# A minibinder against diguanylate cyclase

The target is diguanylate cyclase: MNHIEHFKIMALYNQRMNCQLVTAAKTLNNSQLIEDKGAFFGSILGTFNHLIIGDMIWLLRFAKHSNRYQALIQLSELPYPTSLDDILYDQLEPLIKVRKQLDQAILDWVKYEAQEADFHRTLTYSNTKSEVSEREFSELVSHMFNHQTHHRGQVSTLFSQLGVDIGSTDYLLDIPDEKSAG

The starting binder is: MARRRFADQFDFDDEGYSPEEREYRRRRRRHLLELFSTPRGRRNLVEFFGSEEDADEFLEKLR

Predicted structure:
Amino acid sequence: MNHIEHFKIMALYNQRMNCQLVTAAKTLNNSQLIEDKGAFFGSILGTFNHLIIGDMIWLLRFAKHSNRYQALIQLSELPYPTSLDDILYDQLEPLIKVRKQLDQAILDWVKYEAQEADFHRTLTYSNTKSEVSEREFSELVSHMFNHQTHHRGQVSTLFSQLGVDIGSTDYLLDIPDEKSAG
Amino acid sequence: MARRRFADQFDFDDEGYSPEEREYRRRRRRHLLELFSTPRGRRNLVEFFGSEEDADEFLEKLR
Repeated sequence: MNHIEHFKIMALYNQRMNCQLVTAAKTLNNSQLIEDKGAFFGSILGTFNHLIIGDMIWLLRFAKHSNRYQALIQLSELPYPTSLDDILYDQLEPLIKVRKQLDQAILDWVKYEAQEADFHRTLTYSNTKSEVSEREFSELVSHMFNHQTHHRGQVSTLFSQLGVDIGSTDYLLDIPDEKSAG
Repeated sequence: MARRRFADQFDFDDEGYSPEEREYRRRRRRHLLELFSTPRGRRNLVEFFGSEEDADEFLEKLR
């Protein structure tokens, strides 16, 4: 499986899981969303904001890897975080809108704009301390999807503590069944 | 440090794109031009590139 095929599956899994989580969040009142439950980013809303923040930081770095990444360059119009624990969206409806936009941008990017050779060269980027790193692009994309899954695990625990069923979290469901496909 | 090139090491000719891919690229280009041709949009693009010259070159390539 090449990087494009693998990242298409990861992008579909990411979109499904984010959709399931925001759907579950719609069943909660604002008090439940903002309550500090002791998670790393405090609350459900805080963790959702951090997921968006992580994606904004990485996707705008990726946007500089190729001028072909037009789905990612458009994200420069969205509010940019001032810290890793920022609250960019303090209301659920605007947060869901941006979450859906990010997930569609990732899918469009992988489906239409990324090319296999892009994943066989490095990306140079700076952190918030102006320290420069140069790493394999494919590993940075893997890091972004890993980061999402990690923090989705944190927020899924908060939903479980509230007795809310978020549906299946299995990555398996997005892996094509080659026996059924043909 | 490796620098990204416009139309990088992939050489797609027109025969490499499906009708769906060509339609997507047309819609995306139109959207970016609408987004970044306003004064606010242009400022955001300049901030993203860190350079007016690079932002203007990007917009010119979209046209």

All structures, and all judgments of whether a substitution strengthens, weakens or preserves binding, are computed rather than measured.

## Around the target's Ile73 and Glu77

The first variant changes binder phenylalanine 58 to tyrosine, at a helix 4 position resting against the target's Ile73. It is predicted to gain affinity and becomes the parent sequence. Tyrosine keeps the ring against Ile73, but the contacts do not explain what its hydroxyl adds.

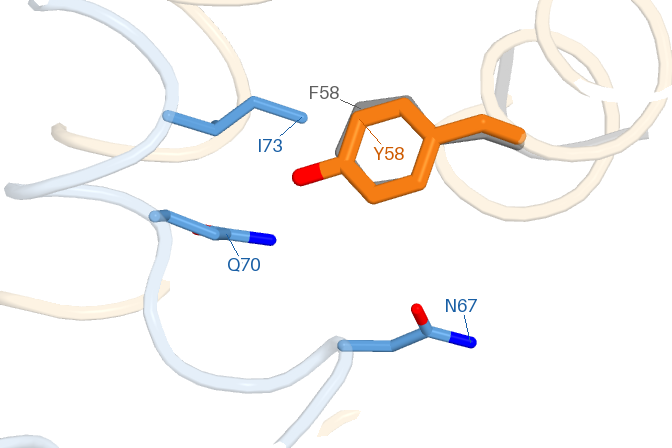
Phenylalanine 58 to tyrosine near target Asn67, Gln70 and Ile73, with the old side chain gray, the new one orange and target residues blue. Here and below, any dashes link polar atoms that lie close in one sampled model; the text counts only contacts that most of the models share.

In binder helix 2, glutamate 21 to valine is paired with leucine 35 to arginine. The old residues lie against target Tyr112 and against Gln74 and Glu77, respectively. The modelled interaction is much weaker than the parent's. Val21 only grazes Tyr112, and although Arg35 forms a salt bridge with Glu77, it leaves Gln74, while binder Asn44 loses its hydrogen bond to Glu77. The new charge pair apparently cannot offset the losses.

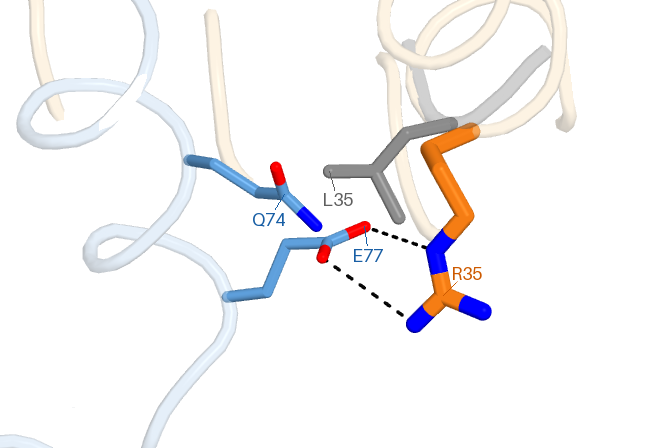
Leucine 35 to arginine beside target Gln74 and Glu77.

## The faces of helices 2 and 3

Glutamate 20 to glutamine alters a binder residue that pairs with target Lys111 and hydrogen-bonds to Tyr112. It comes with phenylalanine 48 to aspartate, removing a helix 3 ring nestled among target Leu60, Ala63, Lys64, Ile73 and Ser76. Predicted affinity sinks far below the parent's, and no reliable complex emerges. Burying a carboxylate in this largely nonpolar patch is probably costly, though the lost salt bridge may contribute.

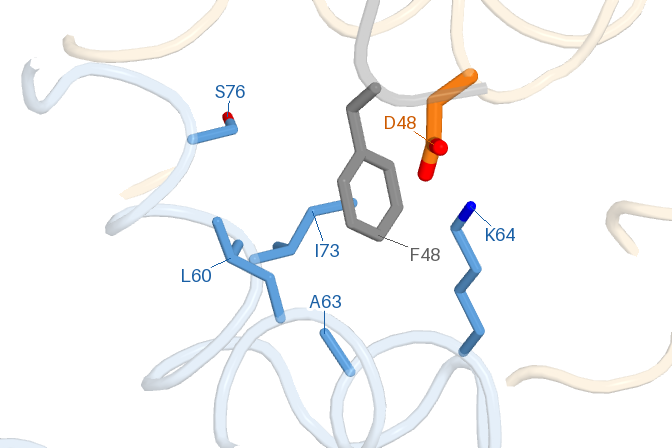
Phenylalanine 48 to aspartate, overlaid on the parent's pose, among target Leu60, Ala63, Lys64, Ile73 and Ser76.

Tyrosine 24 to asparagine and arginine 28 to alanine shorten neighbors on binder helix 2. The tyrosine covers target Asp108, Tyr112 and Glu113, hydrogen-bonding to the last; the arginine touches Gln70 and Ala71, hydrogen-bonds to Gln74 and pairs with Asp108. The computed verdict is strongly unfavorable. The binder's placement becomes uncertain, plausibly because the short replacements cannot span this surface.

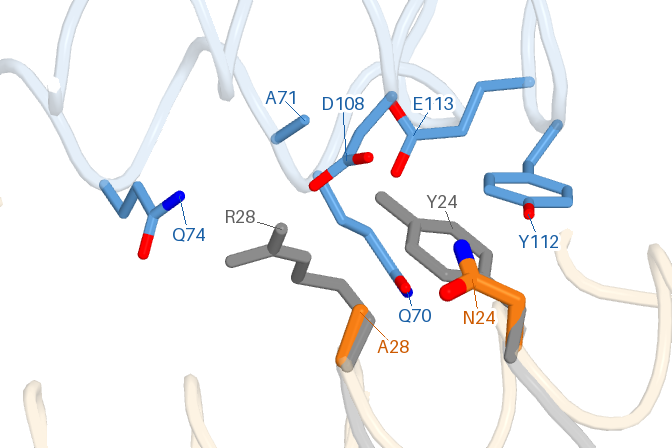
Arginine 28 to alanine and tyrosine 24 to asparagine near target Gln70, Gln74, Asp108, Tyr112 and Glu113.

Leucine 32 to valine and leucine 45 to aspartate replace binder residues that both contact target Ile73, with Leu32 also reaching Gln70 and Gln74. The pair is predicted to be highly detrimental to binding and yields no dependable pose. A charge beside Ile73 is a likely liability, and valine suits helices less well than leucine, but their effects cannot be separated.

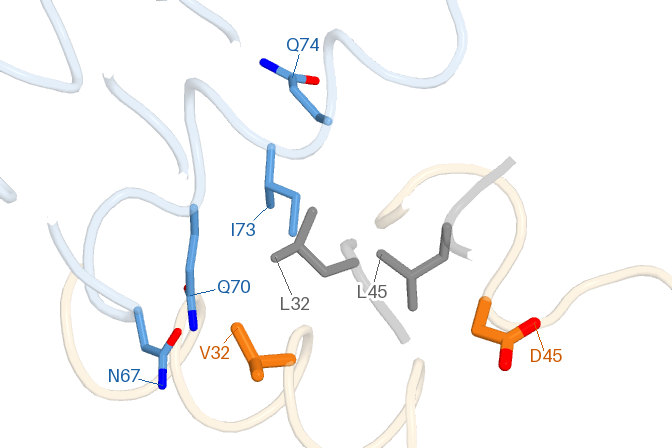
Leucine 32 to valine and leucine 45 to aspartate, overlaid on the parent's pose, near target Gln70, Ile73 and Gln74.

Another variant combines glutamate 20 to proline, tyrosine 24 to asparagine, arginine 25 to isoleucine and leucine 32 to methionine. The first three original residues meet target Tyr112, Arg25 only marginally, while the leucine faces Gln70, Ile73 and Gln74. The variant is expected to lose much of its affinity, and the model cannot place it with confidence. Proline may disturb helix 2, and the ring at 24 is again missing.

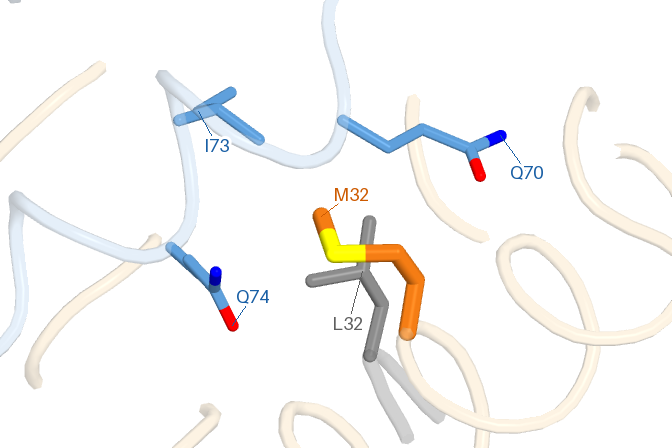
Leucine 32 to methionine beside target Gln70, Ile73 and Gln74.

Aspartate 14 to serine, in a binder loop without steady target contact, accompanies arginine 28 to leucine, leucine 32 to glutamine and tyrosine 58 to isoleucine. These last three positions line the target's Gln70 to Gln74 stretch. The predicted interaction falls far short of the parent's, with no trustworthy binding geometry. Losing both the arginine's polar bonds and the ring against Ile73 may be responsible.

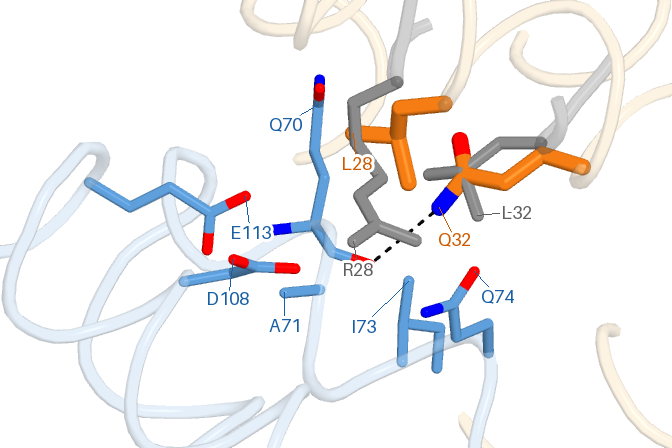
Arginine 28 to leucine and leucine 32 to glutamine near target Gln70, Ile73, Gln74 and Asp108.

## The rim of the interface

Alanine 7 to asparagine, away from the target in binder helix 1, joins arginine 28 to glutamine, leucine 35 to glutamine and arginine 40 to glutamate. Arg28 pairs with target Asp108, Leu35 contacts Gln74 and Glu77, and Arg40 brushes Glu77. Computed affinity drops well below the parent's. Both glutamines hydrogen-bond to Gln74, but the Asp108 salt bridge and binder Asn44's bond to Glu77 disappear. Asn7 and Glu40 make no lasting contact, and Glu40 may be repelled by Glu77.

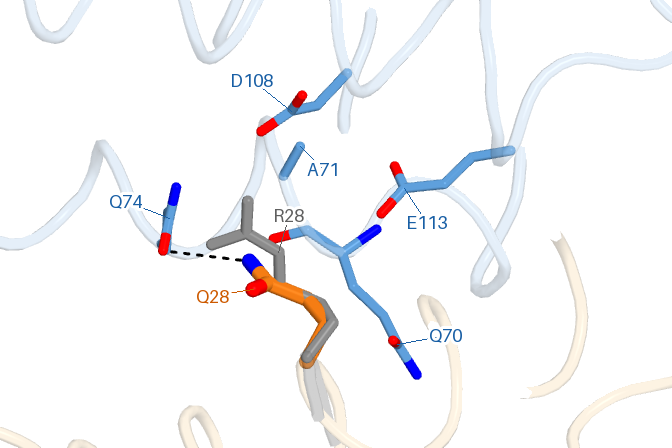
Arginine 28 to glutamine near target Gln70, Ala71, Gln74 and Asp108.

Glutamate 21 to glutamine and histidine 31 to glutamine change binder residues that respectively lean on target Tyr112 and hydrogen-bond to Gln74. The predicted verdict is favorable, and both enter the parent sequence. Gln21 keeps Tyr112 and bonds to the target's Lys111 backbone, perhaps because an amide can donate a hydrogen bond where a carboxylate cannot. Binder Glu15 and Tyr17 engage target Gln115 and Arg68, respectively. These gains seem to outweigh Gln31's disengagement and the loss of binder Glu20's salt bridge.

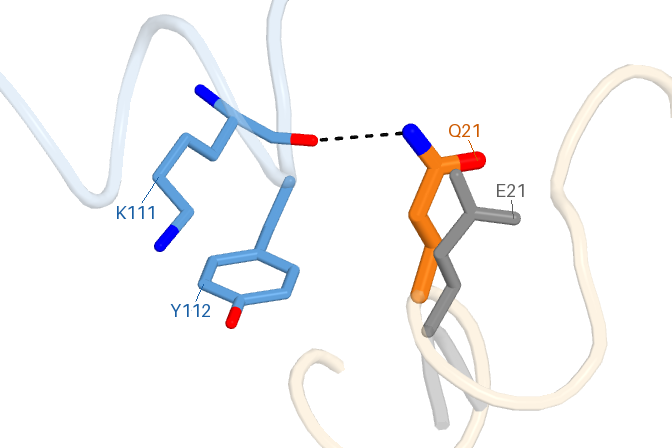
Glutamate 21 to glutamine beside target Lys111 and Tyr112.

Arginine 28 to isoleucine removes the binder's partner for target Asp108, while tyrosine 58 to phenylalanine restores the original ring against Ile73. Together they are predicted to be detrimental. Phe58 still meets Ile73, but Ile28 touches only Gln70, and the binder loop releases Arg68 and Gln115, although Glu20 regains its salt bridge. Reduced reach at 28 may matter, and the reversion undoes an earlier gain.

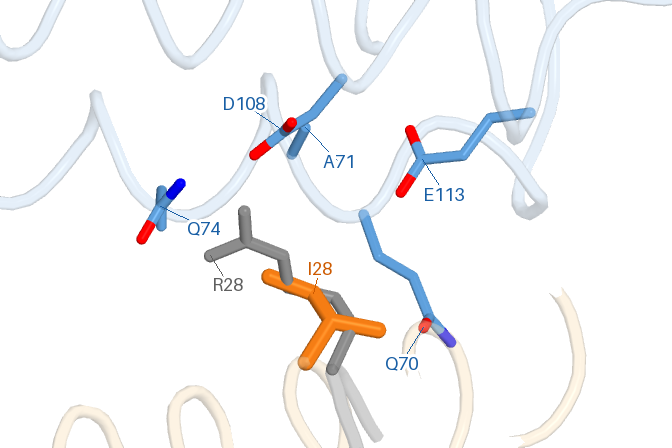
Arginine 28 to isoleucine near target Gln70, Ala71, Gln74 and Asp108.

Alanine 7 to proline and glutamate 47 to arginine alter positions in binder helices 1 and 3 that have no steady target contact. The variant gains predicted affinity and becomes the parent. Pro7 stays clear of the target, whereas Arg47 hydrogen-bonds to the backbone of target Ser76. That bond, and a charge better suited to nearby Glu77, could explain the gain, though proline may also contribute.

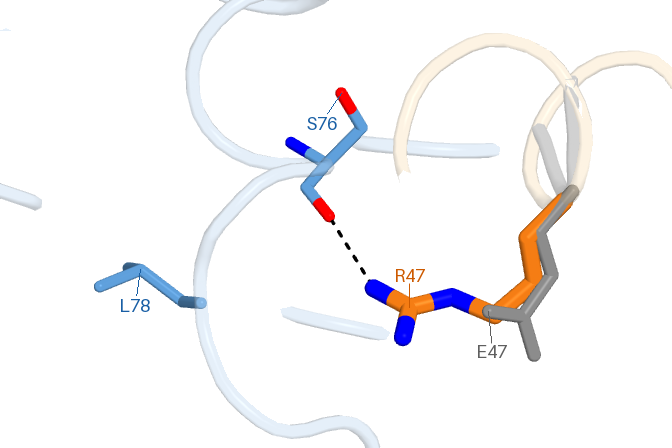
Glutamate 47 to arginine near target Ser76 and Leu78.

## Along the target's Gln70 to Glu77 stretch

Phenylalanine 6 to tyrosine, phenylalanine 12 to methionine, phenylalanine 36 to leucine and leucine 62 to alanine are made together. Binder Phe6 has no steady contact, Phe12 and Leu62 skim target Gln70, and Phe36 presses on Ile73. The modelled interaction weakens sharply against the parent's. Leu36 leaves Ile73 and just grazes Ser76 and Glu77, while the other replacements hold no contact. Binder Leu32 reaches Ile73, but Tyr24 and Arg40 lose hydrogen bonds. Smaller side chains may loosen both the interface and the binder's core.

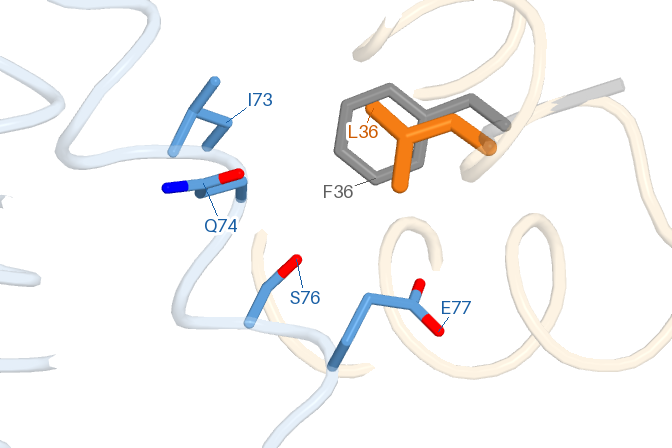
Phenylalanine 36 to leucine near target Ile73, Gln74, Ser76 and Glu77.

Leucine 35 to glutamine, now alone, replaces the binder side chain lying across target Gln74 and Glu77. Predicted affinity stays about level, and the parent is retained. Gln35 keeps Gln74 and bonds to its backbone but leaves Glu77, while binder Arg47 loses its bond to Ser76. The exchange appears even, suggesting that this substitution was not the main liability in its earlier combination.

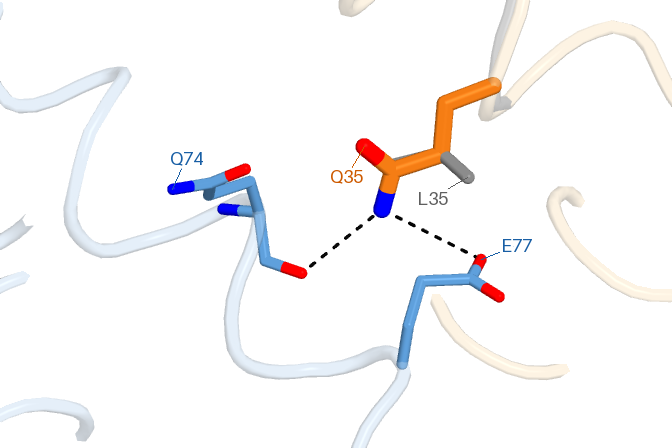
Leucine 35 to glutamine beside target Gln74 and Glu77.

Tyrosine 58 to glutamine, also alone, removes the binder's helix 4 ring from target Ile73. The computed verdict is heavily unfavorable. Gln58 makes no stable contact, and binder Tyr17 loses its hydrogen bond to Arg68. Binder Gln9 reaches Ile73 and the backbones of Ala63 and Ser66, but this seems a poor replacement for aromatic packing.

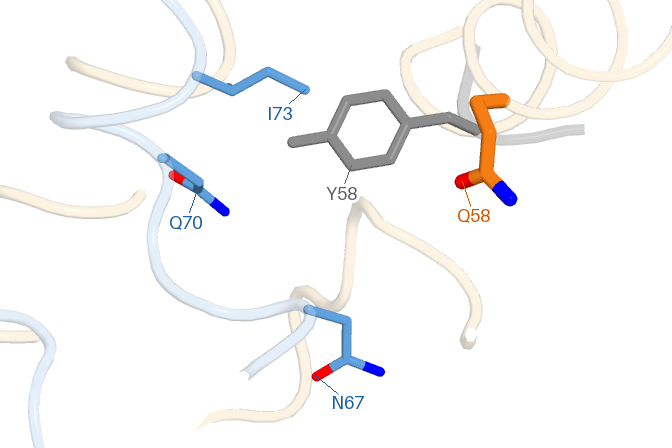
Tyrosine 58 to glutamine near target Asn67, Gln70 and Ile73.

Arginine 28 to methionine, leucine 32 to glycine, leucine 35 to glutamine and asparagine 44 to glutamine are combined. The arginine spans target Gln70, Ala71, Gln74 and Asp108, both leucines touch Gln74, and the asparagine meets Glu77. The set is predicted to benefit binding and is carried forward. Met28 keeps Gln70 and Ala71 without the salt bridge, Gly32 scarcely contacts Gln74, and Gln44 reaches Ser76 as well as Glu77. Binder Gln31, Gln35 and the backbone at 28 bond to Gln74, and the backbone at 25 to Gln70, while Tyr24 and Arg47 lose hydrogen bonds. Glycine may let helix 2 settle closer, but no substitution can take sole credit.

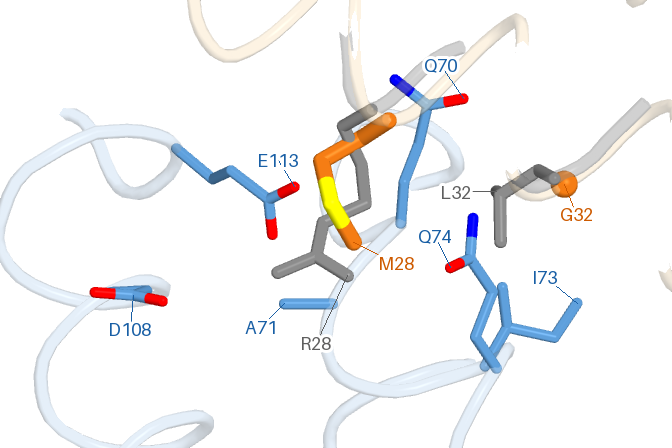
Arginine 28 to methionine and leucine 32 to glycine near target Gln70, Ala71, Ile73 and Gln74.

## The interface as a whole

This variant is the best overall, predicted to bind far better than the start: MARRRFPDQFDFDDEGYSPEQREYRRRMRRQGLEQFSTPRGRRQLVRFFGSEEDADEYLEKLR

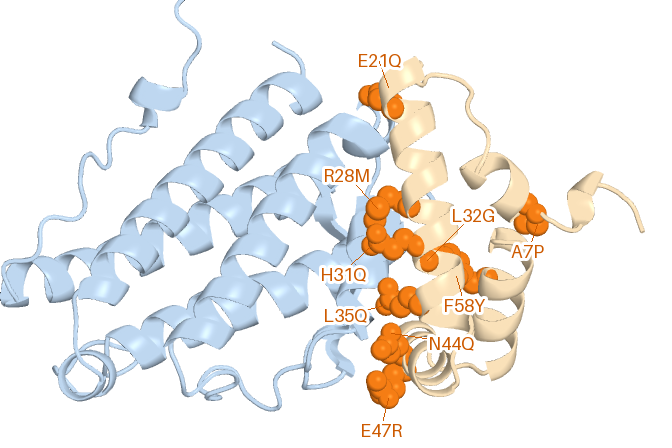
The whole final complex, with the target pale blue, the binder pale orange and side chains that differ from the start as orange spheres.

The predictions favor nonpolar cover for target Ile73, supplied by binder Phe36, Leu45, Phe48, Phe49 and Tyr58, with Phe48 extending to Leu60, Ala63 and Lys64. The clearest preference is at 58, where tyrosine outperforms phenylalanine and glutamine.

Around target Tyr112, they favor a ring at binder position 24 and hydrogen-bonding side chains at 20 and 21. Near Gln70 and Gln74, methionine at 28 works alongside glycine at 32 and glutamines at 31 and 35, so the Asp108 salt bridge is dispensable in that setting. Position 35 accepts leucine or glutamine, while arginines at 40 and 47 appear to suit the surroundings of target Glu77.

On the evidence mostly of combined substitutions, the predictions disfavor acids at 45 and 48, loss of the rings at 24, 36 and 58, short or branched side chains at 28, and proline at 20 in helix 2.